# Side-chain swaps in a nanobody against MLP328

The target was MLP-like protein 328 (MLP328) from Arabidopsis thaliana.

Target sequence: MATSGTYVTEVPLKGSAEKHYKRWRSENHLFPDAIGHHIQGVTIHDGEWDSHGAIKIWNYTCDGKPEVFKERREIDDENMAVTFRGLEGHVMEQLKVYDVIFQFIQKSPDDIICKITMIWEKQNDDMPEPSNYMKFVKSLAADMDDHVLKA

Starting nanobody, numbered sequentially: AVQLQASGGGFVQPGGSLRLSCAASGFTFSDYAMGWFRQAPGKEREFVSAISWSGDETYYADSVKGRFTISRDNSKNTVYLQMNSLRAEDTATYYCAADEWITYSTPKEYDYWGQGTQVTVSS

All structures and outcomes here came from computation, not from experiment.

## Step 1: Glu57→Ser + Thr106→Ser

For predicted binding, Glu57→Ser + Thr106→Ser was neutral, so the starting design remained the reference. In the binder's CDR2, Glu57 had formed a salt bridge with target Lys115 while sitting near the like-charged target Glu10. Serine gave up the bridge but hydrogen-bonded to Glu10, plausibly an even trade. CDR3 residue 106 only grazed the target in either form.

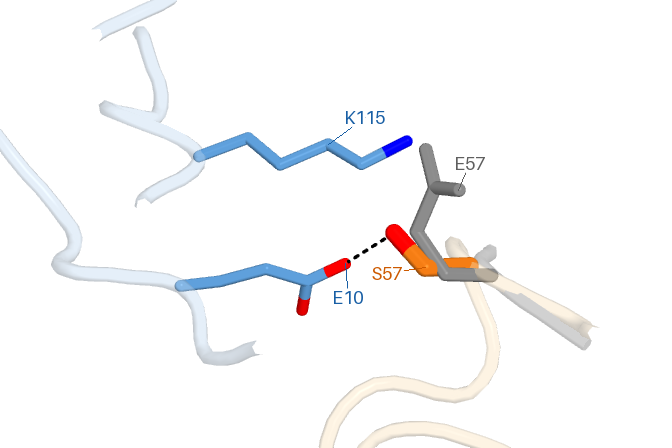
Glu57→Ser, with the old side chain gray, the new one orange, and target Glu10 and Lys115 blue. Each close-up shows one of several predicted models, with close polar atoms joined by dashes; the text goes by what most predictions agree on, which may be fewer bonds.

## Step 2: Glu57→Asp + Trp101→Tyr

Binding was modelled for Glu57→Asp + Trp101→Tyr, which hurt it badly. Trp101 in CDR3 had lain against target strand residues Tyr7 and Thr9 and helix residues Ser131, Met134, Lys135 and Lys138. The variant could not be placed reliably. Tyrosine may be too small to span that surface, though the shortened acid could have contributed.

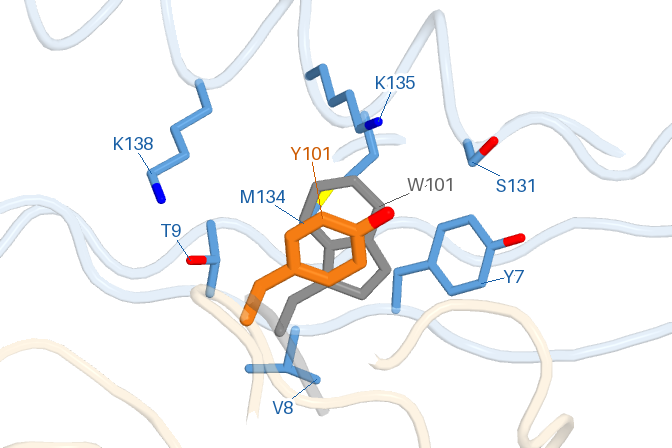
Trp101→Tyr with target Tyr7, Thr9, Met134 and Lys138.

## Step 3: Ser54→Thr + Glu57→Thr + Lys108→Asp

Against the reference, the computed outcome for Ser54→Thr + Glu57→Thr + Lys108→Asp was a large loss. Both threonines hydrogen-bonded to target Glu10, as Ser54 had, and residue 108 stayed unengaged. CDR3 gained contacts, but binder Tyr104 lost its backbone bond to target Thr6, and binder Tyr59 its bond to target Lys115. No single swap could be blamed.

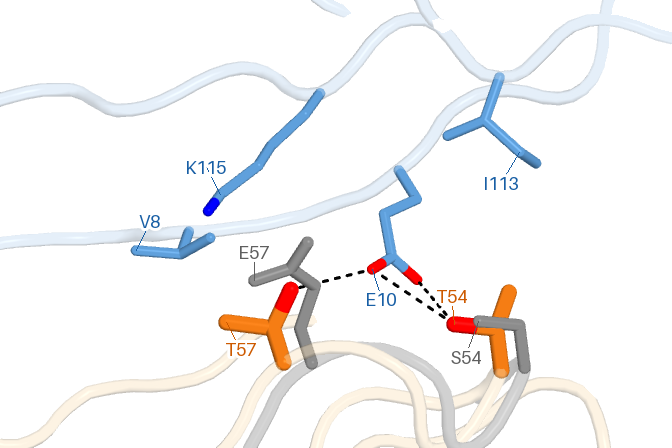
Ser54→Thr + Glu57→Thr with target Val8, Glu10, Ile113 and Lys115.

## Step 4: Tyr104→Leu

Tyr104→Leu was predicted to be beneficial and became the reference. Leucine kept this CDR3 position's backbone hydrogen bond with target Thr6, so that pairing needed no aromatic ring. Packing against Thr6 diminished and binder Tyr59 lost its bond to target Lys115, leaving the gain unexplained by the contacts.

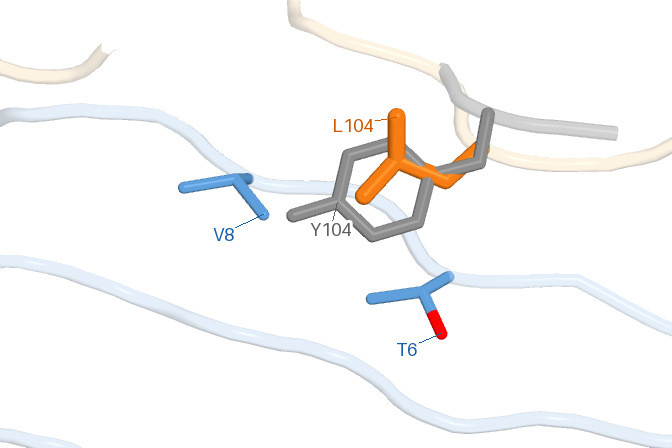
Tyr104→Leu with target Thr6 and Val8.

## Step 5: Glu57→Ser + Leu104→Tyr + Ser105→Asp

Binding was computed for Glu57→Ser + Leu104→Tyr + Ser105→Asp, which hurt it greatly. Ser57 again exchanged target Lys115 for Glu10. Asp105 met target Gly5 and hydrogen-bonded to Thr6, where serine had hardly engaged, but the restored Tyr104 lacked the backbone bond to Thr6. Disturbed backbone pairing may have outweighed the new contacts.

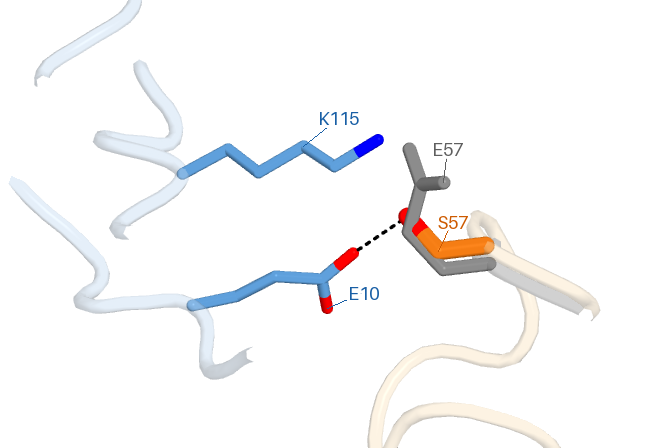
Glu57→Ser with target Glu10 and Lys115.

## Step 6: Glu57→Ser + Ile102→Val + Leu104→Tyr

Relative to the reference, Glu57→Ser + Ile102→Val + Leu104→Tyr was a predicted loss. Valine preserved isoleucine's backbone bond and packing with target Val8, and Ser57 made its usual trade. Tyr104 rested against target Thr6 without the backbone bond, making reversal of the leucine swap a likely contributor.

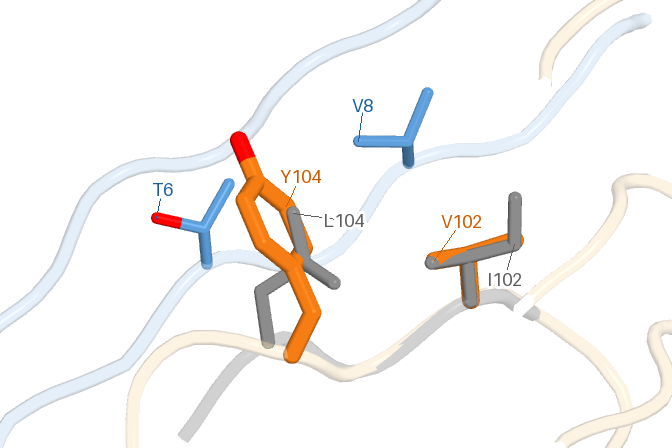
Ile102→Val + Leu104→Tyr with target Thr6 and Val8.

## Step 7: Glu57→Ser + Trp101→Leu + Leu104→Tyr

For modelled binding, Glu57→Ser + Trp101→Leu + Leu104→Tyr was severely detrimental. No trustworthy pose emerged. Leucine is hydrophobic but lacks the broad, flat face with which tryptophan bridged the target's strand and helix. That probably mattered, although three residues changed together.

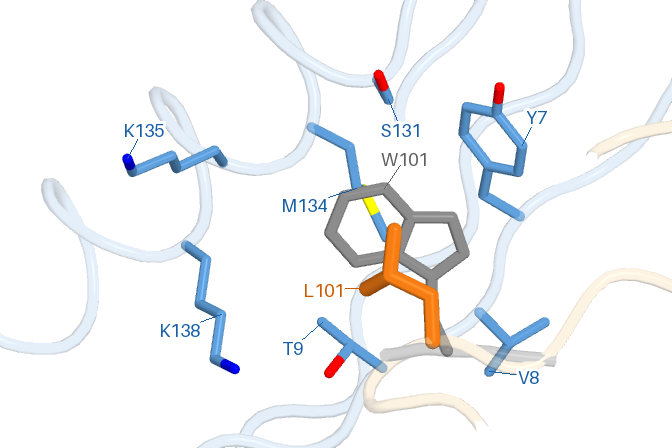
Trp101→Leu with target Tyr7, Thr9, Met134 and Lys138.

## Step 8: Glu57→Ser + Leu104→Tyr + Lys108→Leu

Binding was predicted for Glu57→Ser + Leu104→Tyr + Lys108→Leu, which probably hurt it. Ser57 bonded to target Glu10, and this time Tyr104 kept its backbone bond with target Thr6. Leu108 lost lysine's faint contact with target Glu129, and binder Trp101 slipped off target Thr9. These small shifts offered no clear cause.

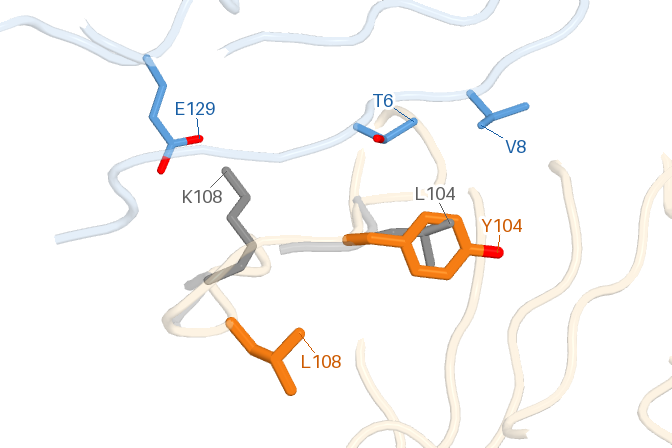
Leu104→Tyr + Lys108→Leu with target Thr6, Val8 and Glu129.

## Step 9: Glu57→Thr

The computed outcome for Glu57→Thr was a wash, and the reference kept its glutamate. Threonine replaced the salt bridge to target Lys115 with side-chain and backbone hydrogen bonds to target Glu10. Made alone, this swap suggested that turning repulsion into hydrogen bonding roughly repaid the lost bridge.

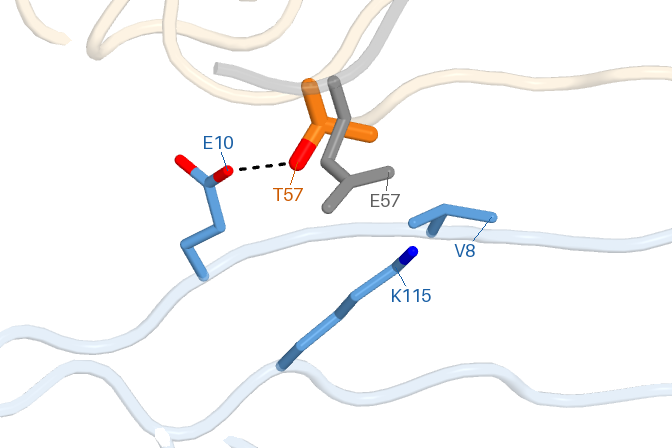
Glu57→Thr with target Val8, Glu10 and Lys115.

## Step 10: Thr103→Arg + Lys108→Asp

For predicted binding, Thr103→Arg + Lys108→Asp was beneficial, and both swaps were carried forward. Thr103 in CDR3 had simply leaned on target Tyr7. Arginine kept that packing, hydrogen-bonded to target Tyr7 and Ser131, and reached Glu129 in a target loop to form a salt bridge. Binder Thr106 also settled against target Trp120 and Glu129. Asp108 made no lasting contact, so the long, positive arginine seemed the likelier cause, though it was never tried alone.

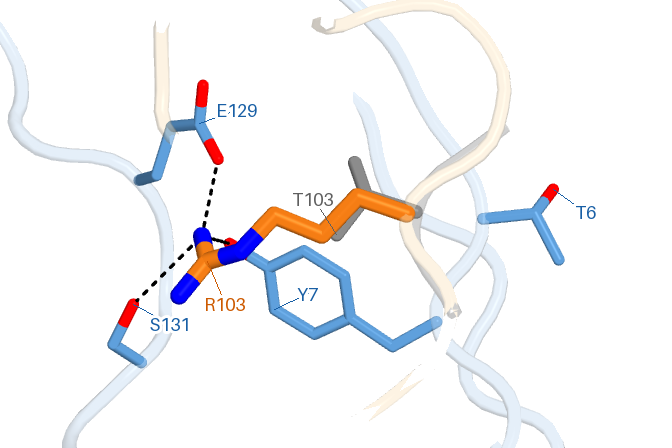
Thr103→Arg with target Thr6, Tyr7, Glu129 and Ser131.

## Step 11: Glu57→Lys + Trp101→Phe + Thr106→Tyr

Binding was modelled for Glu57→Lys + Trp101→Phe + Thr106→Tyr, which hurt it sharply. The pose was too uncertain to interpret. Phenylalanine may have covered too little of tryptophan's site, lysine may have repelled target Lys115, and tyrosine may have crowded target Trp120.

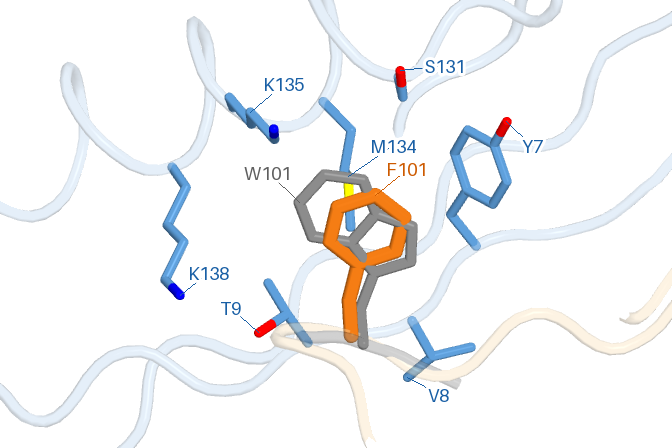
Trp101→Phe with target Tyr7, Thr9, Met134 and Lys138.

## Step 12: Ser52→Lys + Asp56→Tyr + Glu100→Gln + Trp101→Glu

Against the reference, Ser52→Lys + Asp56→Tyr + Glu100→Gln + Trp101→Glu was a heavy predicted loss. The complex had no dependable arrangement. Binder Glu100 had been peripheral, but Ser52 had hydrogen-bonded to target Glu10 and Asp56 had paired with target Lys107. Replacing both along with the tryptophan plausibly undermined CDR2 and CDR3 at once.

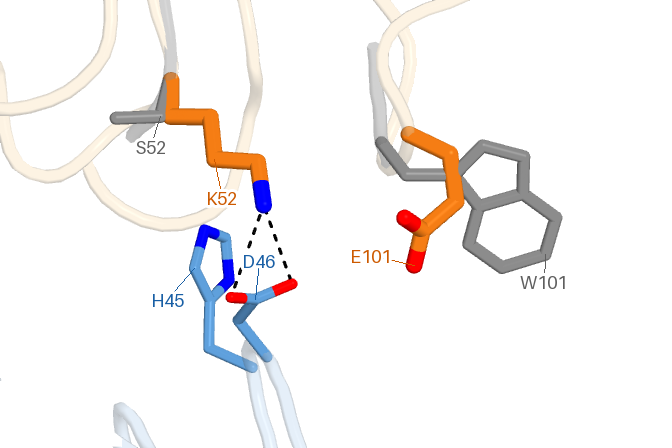
Trp101→Glu + Ser52→Lys, with the old binder laid onto the new pose and target His45 and Asp46 drawn.

## Step 13: Asp31→Glu + Glu57→Thr + Ala98→Arg + Ser105→Gly + Thr106→Ser

For computed binding, Asp31→Glu + Glu57→Thr + Ala98→Arg + Ser105→Gly + Thr106→Ser was slightly beneficial, and all five entered the reference. Thr57 again traded target Lys115 for Glu10. Gly105 only skimmed the target's N-terminal stretch, as serine had, and Ser106 sat more loosely than threonine against target Trp120 and Glu129. Binder residues 31 and 98 stayed off the interface. The small gain had no identifiable source.

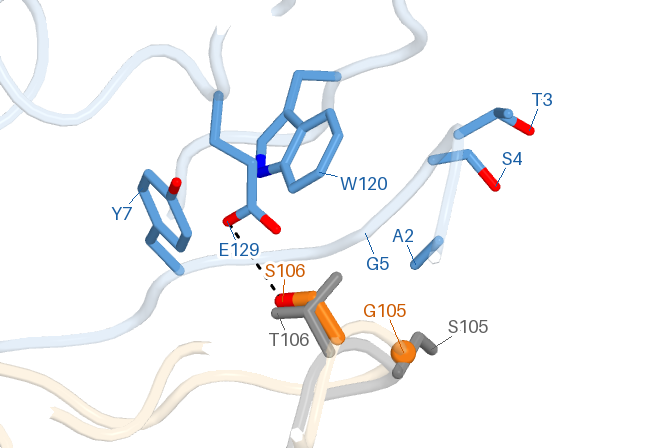
Ser105→Gly + Thr106→Ser with target Ser4, Gly5, Trp120 and Glu129.

## Step 14: Arg98→Ala + Pro107→Trp

Binding was predicted for Arg98→Ala + Pro107→Trp, which helped it, and this design became the reference. Neither CDR3 position held a persistent target contact before or after, so direct contacts did not explain the gain. Removing a charge or replacing a rigid proline might have let the loop sit better.

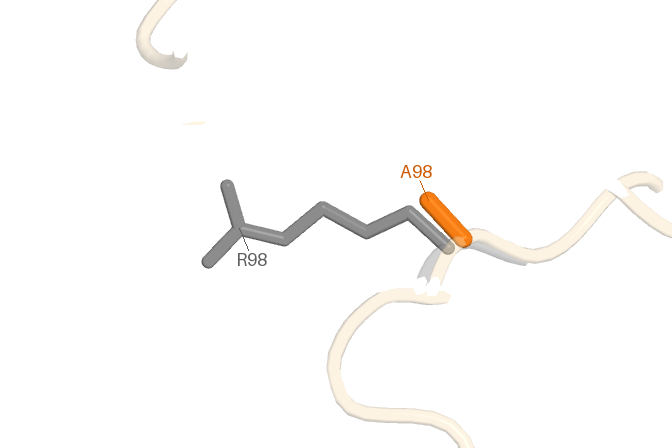
Arg98→Ala, with no target residue near enough to draw.

## Step 15: Trp107→Leu + Tyr110→Phe

The modelled outcome for Trp107→Leu + Tyr110→Phe, compared with the reference, was a loss. Neither position engaged the target in either form. However, binder Arg103 lost its salt bridge to target Glu129 and binder Ser106 its packing against target Trp120, suggesting an indirect effect through the shape of CDR3.

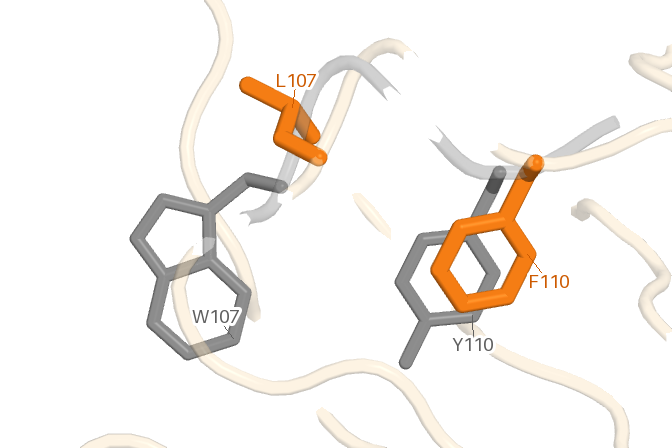
Trp107→Leu + Tyr110→Phe, with no target residue near enough to draw.

## Step 16: Ser30→Asp + Trp107→Phe + Glu109→Gln

For predicted binding, Ser30→Asp + Trp107→Phe + Glu109→Gln was neutral, and the reference stood. Glutamine removed a negative charge near target Glu129, but binder Asp108 now approached that same acid, perhaps cancelling the relief. Binder residues 30 and 107 remained unengaged.

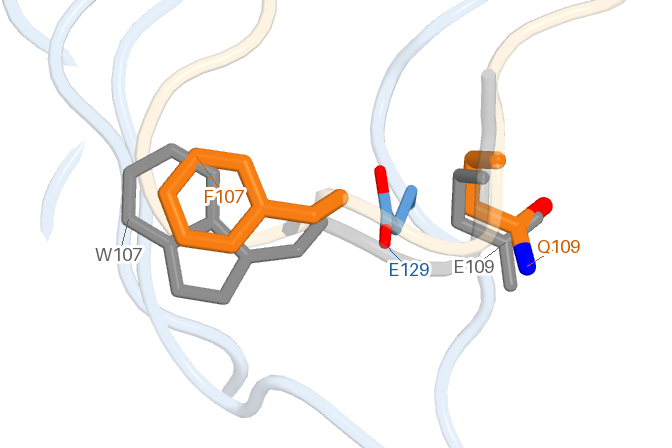
Trp107→Phe + Glu109→Gln with target Glu129.

## The final design

The best design came from step 14 and was predicted to bind far better than the start. It carried Asp31→Glu + Glu57→Thr + Thr103→Arg + Tyr104→Leu + Ser105→Gly + Thr106→Ser + Pro107→Trp + Lys108→Asp, and its interface was modelled with confidence.

Final sequence: AVQLQASGGGFVQPGGSLRLSCAASGFTFSEYAMGWFRQAPGKEREFVSAISWSGDTTYYADSVKGRFTISRDNSKNTVYLQMNSLRAEDTATYYCAADEWIRLGSWDEYDYWGQGTQVTVSS

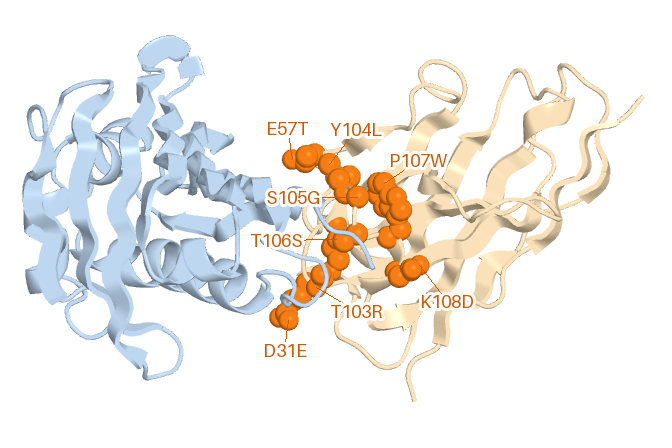
The final complex, target pale blue and binder pale orange, with side chains that differ from the start as orange spheres.

## What MLP328 wants from a binder

The predictions favored tryptophan at binder position 101, spanning the target's strand and helix. Beside it, Ile102 and Leu104 paired backbone to backbone with target Val8 and Thr6, while Arg103 supplied the length and charge to engage target Tyr7 and Glu129. An aromatic residue at binder position 107 may have supported this loop indirectly.

In CDR2, the favored designs surrounded target Glu10 with the small hydroxyl side chains of Ser52 and Ser54 and the ring of Trp53, while Asp56 paired with target Lys107. Binder position 57 accepted glutamate, serine or threonine about equally.

The predictions argued against returning to tyrosine at 104, disturbing the backbone pairing or losing the Arg103 salt bridge. Above all, they disfavored replacing Trp101: every design without it fared far worse, although each also carried other swaps.